Q: The target is a cupin from Cupriavidus, and the binder is an antibody Fv made of a VH and a VL. Residues are numbered sequentially along each chain shown. How does the starting design sit?
Target sequence: MMEDVEKLTILRGEDLSWESDGRRGFFEYCDLGMRKATSGRYLVHLIRATASMESPIGGHRHIVDLQVVYMLKGWMKLWHEGHGEVTLKAGDCMYQPGGLTHGALDWSADFECLEVISPGNFSTLESETEAA
Starting design: VH: QVQLQQSDAELVKPGASVKISCKASGYNFTDGFMHWVKQKPEQGLEWIGYILPYDGDTKYNEKFKGKATLTADKSSSTAYMQLNSLTSEDSAVYFCKMGSSRYWGQGTTLTVSS VL: DIVMTQSQKFMSTSLGNRVSVTCKASQNVSIDLAWFQQKPGQSPKTLIYSLTDRASGVPDRFTGSGSGTDFTLTINNVQSEDLAEYFCQQSYGGTVTFGGGTKLEIK

Computed backbone of the complex, before any changes:
């Protein structure tokens, strides 16, 4: 197995590229190039809303070691299994444990955050009612 | 558009129990918190608790533990609040509310009378 | 419990005036602050949520402001239909408490 040589990597703000998240386009994602730069160990991207939310999004969970969200603009309301609602606003930082079921309830039209995930090639599972 | 339709007014005797319903439409019922609120004439609003229909998770105002029981039926998109051991102090209008701050039901008047 | 205090139980004003309804939290509630309007015999109606966001259909003469523990609902150019009771609500940390209400009357 070959190890890639990792280099100093700088992605310039004028080179950012935003991509839609799917059918309805609730969010856009901007890859910051860190998955490639770190040989898959870390994913770092920006997430922003395309419009304000009128309806909640269903629950899910990730198979990760680390997930950190730092709020840049606006606000987002979330829920986490066993913890109820929480609102994150600009300047807030959240560590979200792997395997914790959560969902988005609402967000402002100007919502934007930075998200850091390890490993960068994580898996997402559809949430289900308590498994035995 | 979110709509919350509550059951009709109730007239009940002291000591009885009552079950008030709140039928939701216009969103995925399992993905939003359903809150319940009590209002007596000339008194403010009191939060009773919430249920998240997704997993049945509940949280109660300490004042209402043992008085109120919150449940949800995913198949009918309906939340329920049962009030036990009714007294005249339970006479009030009860509201369901989707989310912490968004949408209110029309209210259900409960009258507990000898 | 987080206590929400609306120190003015009653306020009187004239049409076209500007009024400010205040609300104080016993601890920091971040932006988890909402304002409701309740007219006699009706359910509460959401005016403001998440501190400053107007609910759909609410006129822009209603504005929310404040920070952390001290909050204000401002009604500019008061109209006859604004005759109501106004409540603040906090929802920080998943629990909910309401202010005692402020009744707005028009002379």

A: Everything here, poses and outcomes alike, is computed by a structure prediction model; no assay has measured any of it. In the predicted pose, VH covers the target's loop at Pro56 to Gly58 and the strand residues Trp79 and Glu85. Phe33 and Leu52 sit against Trp79, Tyr54 reaches Trp79, Thr101 and Ser127, and Arg102 forms a salt bridge with Asp106. VL covers the neighboring strands: Ile31, Tyr49, Ser50 and Asp53 gather around Trp75, while Asp32 pairs with Lys77. One awkward spot is VH Asp55, close to the target's Glu81, which is also acidic.

Q: The first candidate carries one mutation in CDR-L1, VL Asp32Leu. What does it do?

A: Asp32 makes a salt bridge with the target's Lys77 and hydrogen-bonds to Thr87. The candidate underperforms the starting design in silico by a wide margin, and the model finds no placement it trusts. A likely reason is that leucine, being uncharged and nonpolar, can replace neither interaction. The starting design remains the running best.

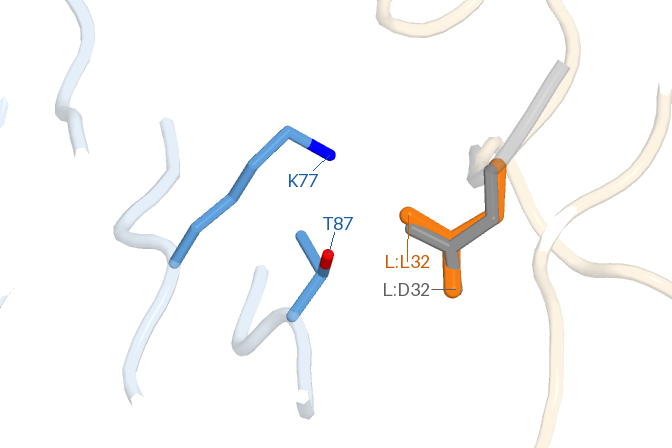
VL Asp32Leu near target Lys77 and Thr87, with the old side chain gray, the new one orange and the target's residues blue. Only one of the repeated predictions is pictured each time, with dashes for its possible hydrogen bonds; a bond that most other predictions lack is treated as absent in the text.

Q: Next is VH Phe33His, in CDR-H1. What is at stake there?

A: Phe33 lies against the target's Trp79, Gly84, Glu85 and Leu105. With histidine, the candidate underperforms by a large margin in silico and its pose is no longer reliable. Histidine keeps an aromatic ring but is more polar, which probably suits the contacts with Trp79 and Leu105 less well. The mutation is dropped.

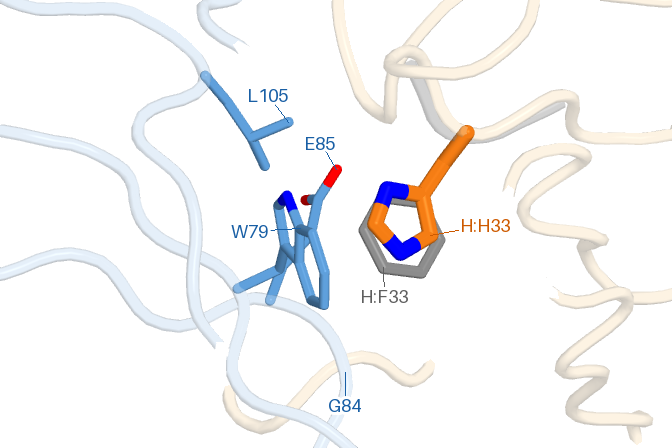
VH Phe33His, modelled onto the earlier pose, beside target Trp79, Gly84, Glu85 and Leu105.

Q: What about VH Phe33Met at the same position?

A: The same four target residues surround the side chain. This candidate also falls far short of the running best in silico, again without a dependable pose. Methionine is nonpolar but has no ring, so greasiness alone does not seem to be enough. Phe33 stays.

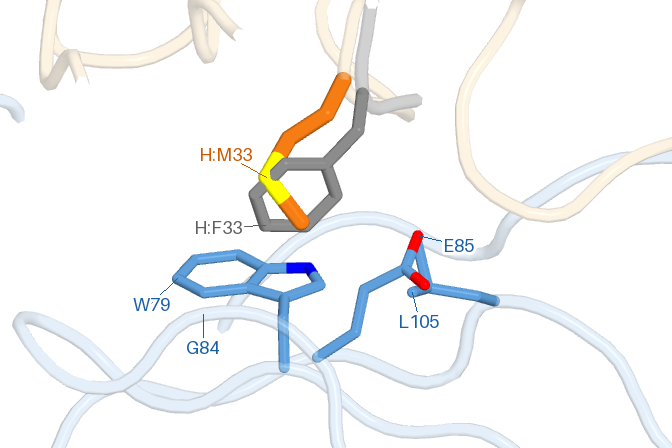
VH Phe33Met, modelled onto the earlier pose, with target Trp79, Gly84, Glu85 and Leu105.

Q: Now a pair: VH Asp31Asn in CDR-H1 with VL Asp53Glu in CDR-L2. What do the old residues do?

A: VH Asp31 touches the target's Pro56, Ile57 and Gly58, and its side chain hydrogen-bonds to the backbone of Gly58. VL Asp53 contacts Trp75 and hydrogen-bonds to it. The pair underperforms badly in silico, with no credible pose to read. Losing the negative charge at VH 31 may matter, but the pairing hides which mutation is responsible. Neither is kept.

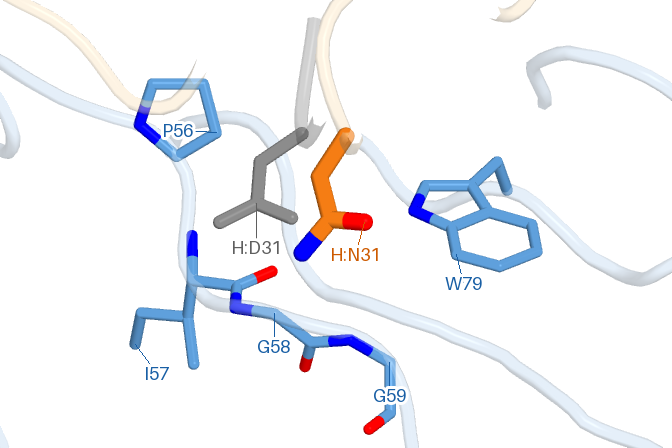
VH Asp31Asn, modelled onto the earlier pose, near target Pro56, Ile57, Gly58, Gly59 and Trp79.

Q: VH Asp31Asn returns, this time with VL Ala55Gln in CDR-L2. Does the partner matter?

A: VL Ala55 has no steady contact with the target, while VH Asp31 has the loop contacts just described. This candidate too is far behind in silico, and the model cannot place it with confidence. Both pairs share Asp31Asn, which makes it a suspect, though neither pair tests it alone. The running best is unchanged.

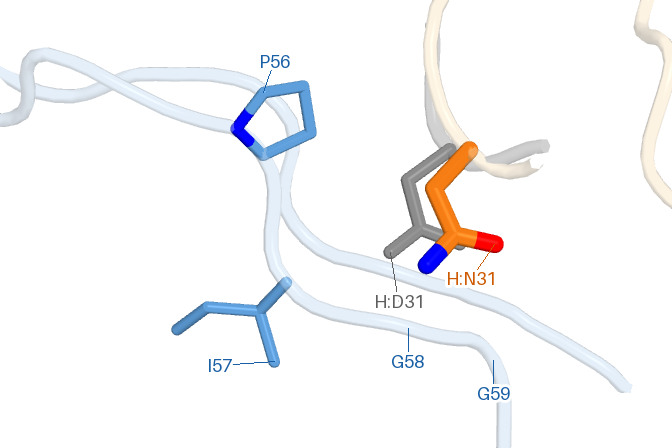
VH Asp31Asn, modelled onto the earlier pose, near target Pro56, Ile57, Gly58 and Gly59.

Q: Back to VH position 33, with Phe33Lys. The target's acidic Glu85 is nearby, so could a positive charge help?

A: Phe33 touches Glu85, along with Trp79, Gly84 and Leu105. Lysine underperforms by a wide margin in silico, and no trustworthy pose emerges. Any attraction to Glu85 apparently fails to make up for the lost aromatic, nonpolar surface. Phe33 is retained.

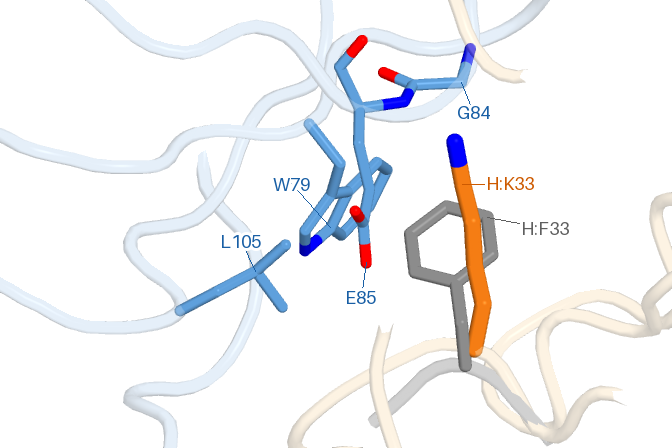
VH Phe33Lys, modelled onto the earlier pose, among target Trp79, Gly84, Glu85 and Leu105.

Q: The next candidate has VH Tyr27Leu, at the start of CDR-H1. What does Tyr27 touch?

A: It rests against the target's Pro56. The leucine candidate underperforms heavily in silico, leaving no pose worth interpreting. Leucine is nonpolar but lacks tyrosine's aromatic ring, which may be what Pro56 favors. Tyr27 stays.

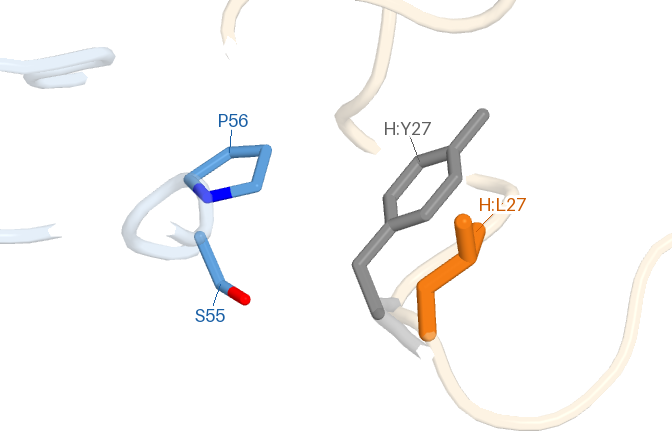
VH Tyr27Leu near target Ser55 and Pro56.

Q: Two VH tyrosines change together: Tyr54Ala in CDR-H2 and Tyr103Leu in CDR-H3. What do they contribute?

A: Tyr54 contacts the target's Trp79, Thr101 and Ser127 and hydrogen-bonds to Ser127; Tyr103 only grazes Glu54. The double mutant is much worse than the running best in silico, and its binding pose is lost. Alanine is too small to replace Tyr54's broad contact, a plausible cause, although Tyr103Leu cannot be cleared. Both are discarded.

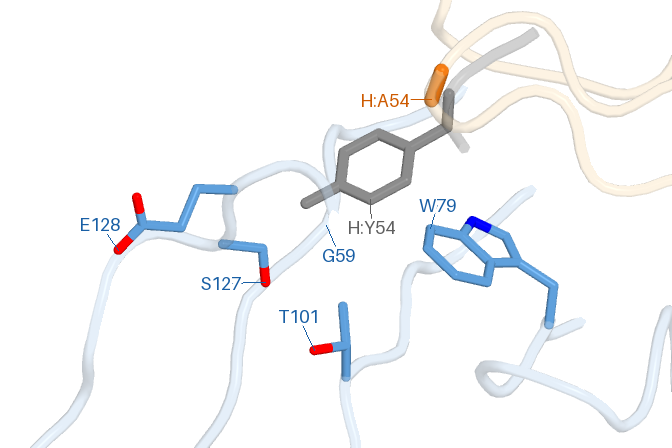
VH Tyr54Ala, modelled onto the earlier pose, near target Gly59, Trp79, Thr101, Ser127 and Glu128.

Q: Another pair: VH Gly99Asn in CDR-H3 and VL Ser91Asp in CDR-L3. Is either residue in contact?

A: Neither Gly99 nor Ser91 has a steady contact with the target. This candidate outperforms the starting design in silico, so both mutations carry forward. VL Asp91 now forms a salt bridge with Lys77, though it also sits close to the like-charged Glu85. VH Asn99 lightly meets Pro56, Glu85 and Leu105. The new opposite-charge pairing is a reasonable explanation, but the two mutations are not separated.

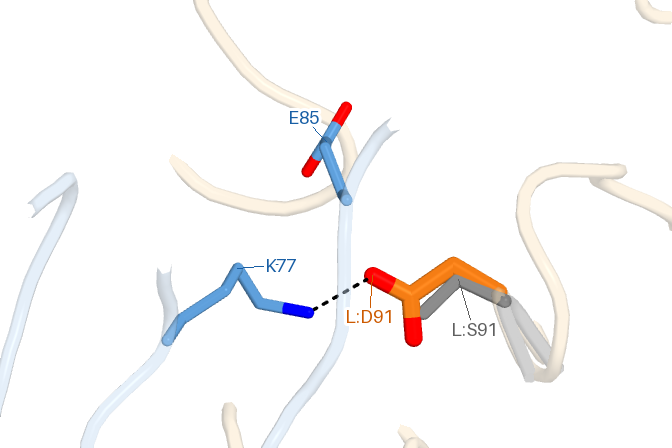
VL Ser91Asp with target Lys77 and Glu85.

Q: On that new running best, VH Phe29Tyr in CDR-H1 joins VH Ser100Gln in CDR-H3. What are the old contacts?

A: Phe29 has no steady target contact, and Ser100 hydrogen-bonds to Glu85. The pair underperforms by a large margin in silico, and the model gives no pose to rely on. The contacts do not settle why, or which mutation is to blame. Neither is carried forward.

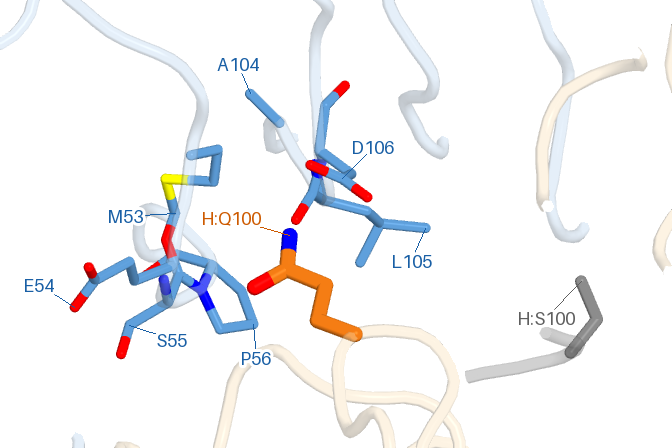
VH Ser100Gln, modelled onto the earlier pose, near target residues Met53 to Pro56 and Ala104 to Asp106.

Q: VH Ser100Lys puts a positive charge near Glu85. How does it fare?

A: Ser100 offers Glu85 a hydrogen bond, and lysine could in principle offer opposite charge. Even so, the candidate falls far below the running best in silico, with its placement unresolved. The contacts do not explain the failure; evidently, a favorable charge on paper is not sufficient here. Ser100 remains.

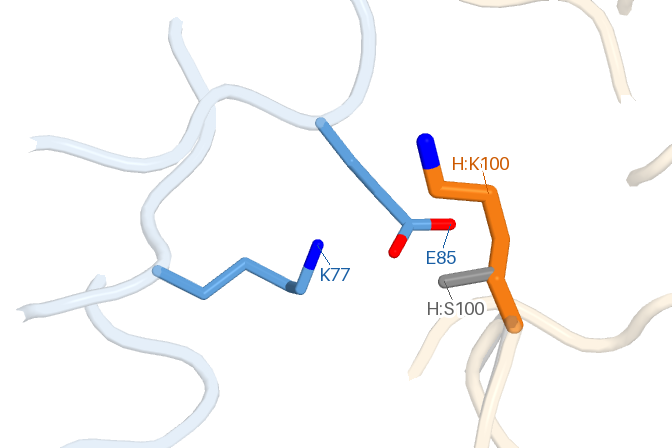
VH Ser100Lys, modelled onto the earlier pose, near target Lys77 and Glu85.

Q: Then VH Gly26Arg in CDR-H1 comes with VH Leu52Ile in CDR-H2. What changes?

A: Gly26 has a marginal contact with the target's Ser55, and Leu52 sits against Trp79. The candidate underperforms in silico, plainly but less drastically than many others. Ile52 still meets Trp79, Arg26 has no steady contact, and VH Met98 loses its contact with Pro56. That loss may contribute, but the pair leaves the cause open. The running best stands.

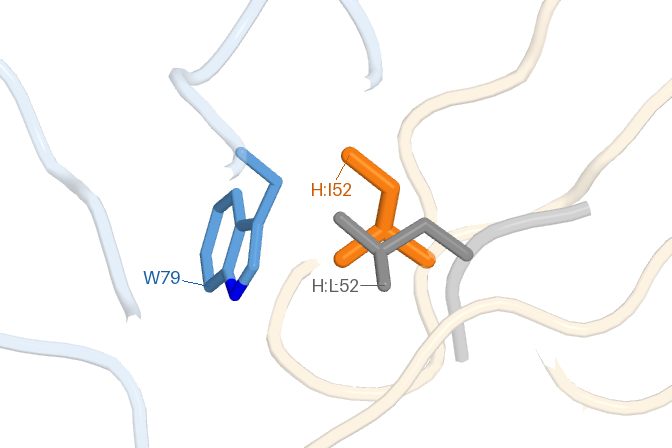
VH Leu52Ile against target Trp79.

Q: What if VH Leu52 becomes an acid, Leu52Asp?

A: Leu52's contact is again Trp79. Aspartate underperforms severely in silico, and confidence in the pose disappears. A charged, smaller side chain is probably a poor substitute for a nonpolar one against Trp79's ring system. Leu52 is kept.

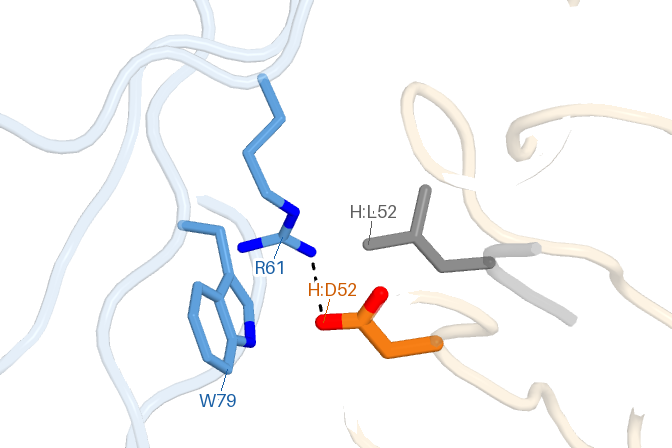
VH Leu52Asp near target Arg61 and Trp79.

Q: VL Asp53Glu, seen earlier in a pair, now comes alone. What happens?

A: Asp53 contacts Trp75 and hydrogen-bonds to it. On its own, the mutation outperforms the running best in silico and is carried forward. Glu53 keeps both the contact and the hydrogen bond, consistent with its retained acidity and slightly greater length. Since the listed contacts are the same, they do not explain the gain.

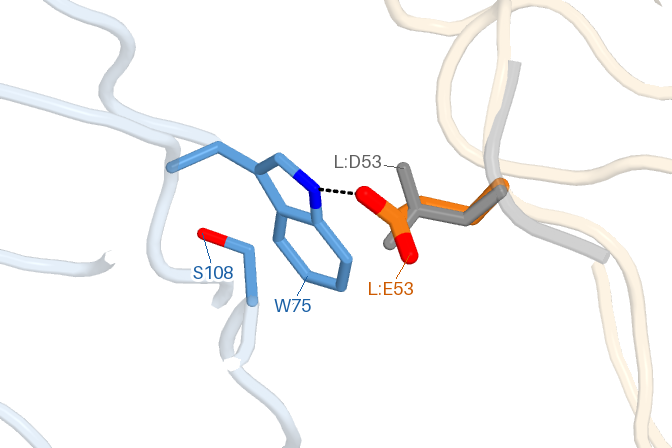
VL Asp53Glu beside target Trp75 and Ser108.

Q: The next candidate combines VH Asp55Gln in CDR-H2 with VH Ser100Tyr in CDR-H3. What do these do?

A: Asp55 lightly touches the acidic Glu81, and Ser100 hydrogen-bonds to Glu85 through both backbone and side chain. The candidate roughly matches the running best in silico, so it is not adopted. Gln55 brushes Glu81 and Glu128; Tyr100 gives up the Glu85 bonds but gains contact with Pro56 and Leu105, while VH Asp31 loses Gly58. These gains and losses may offset each other.

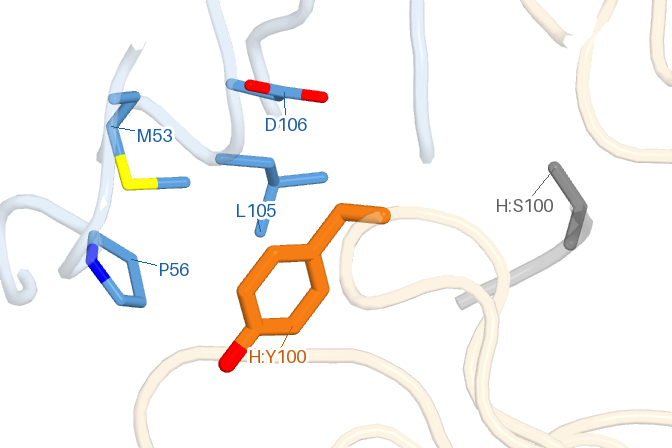
VH Ser100Tyr near target Met53, Pro56, Leu105 and Asp106.

Q: VH Asp31Asn comes back, now with VL Ser50Thr in CDR-L2. Does it behave as before?

A: Asp31 touches Pro56, Ile57 and Gly58 and hydrogen-bonds to Gly58's backbone; Ser50 touches Trp75. This time the candidate outperforms the running best in silico, and both mutations are kept. Asn31 retains Ile57 and Gly58 but loses Pro56 and the hydrogen bond, while Thr50 still meets Trp75. The contacts do not explain the gain, and the credit cannot be divided.

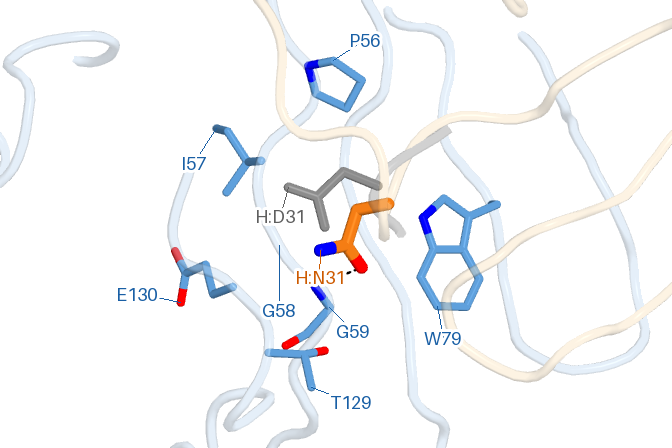
VH Asp31Asn near target Pro56, Ile57, Gly58, Gly59, Trp79, Thr129 and Glu130.

Q: Which design is best overall?

A: It is this last one, with VH Asp31Asn and Gly99Asn and VL Ser50Thr, Asp53Glu and Ser91Asp. It far outperforms the starting design in silico, though its predicted interface earns only moderate confidence.
Final design: VH: QVQLQQSDAELVKPGASVKISCKASGYNFTNGFMHWVKQKPEQGLEWIGYILPYDGDTKYNEKFKGKATLTADKSSSTAYMQLNSLTSEDSAVYFCKMNSSRYWGQGTTLTVSS VL: DIVMTQSQKFMSTSLGNRVSVTCKASQNVSIDLAWFQQKPGQSPKTLIYTLTERASGVPDRFTGSGSGTDFTLTINNVQSEDLAEYFCQQDYGGTVTFGGGTKLEIK

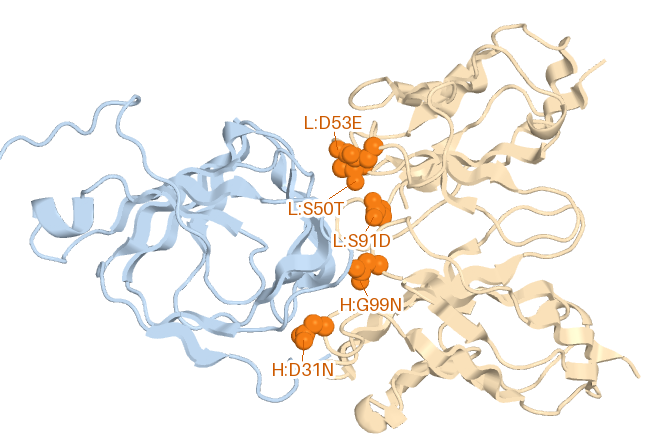
The whole final complex, with the target pale blue, the binder pale orange and the changed side chains as orange spheres.

Q: What, then, does this target want from a binder?

A: The predictions favor an aromatic, nonpolar side chain at VH 33, where Phe outlasts His, Met and Lys beside Trp79 and Leu105. They favor Tyr over Leu at VH 27, against Pro56, and a nonpolar residue at VH 52: Asp fails there, while Ile is tested only alongside Gly26Arg. Tyr54 looks valuable for its broad contact, but its loss is tested only together with Tyr103Leu.

On VL, acidity suits the region around Lys77. Asp32 appears important, and Asp91 adds a second salt bridge in a candidate that improves, though Gly99Asn shares the credit. At VL 53, Glu is favored over Asp beside Trp75, and Thr50 is compatible with that same tryptophan.

Some positions stay uncertain. VH Asp31Asn accompanies two large failures on the starting design and one gain on a later one, so its value may depend on its surroundings. At VH 100, Lys fails, Gln fails in a pair, and Tyr breaks even in another, so Ser is the safer choice. What to avoid, on these predictions, is removing the acid that faces Lys77, putting polar or charged groups against Trp79, or assuming that a positive charge near Glu85 will help.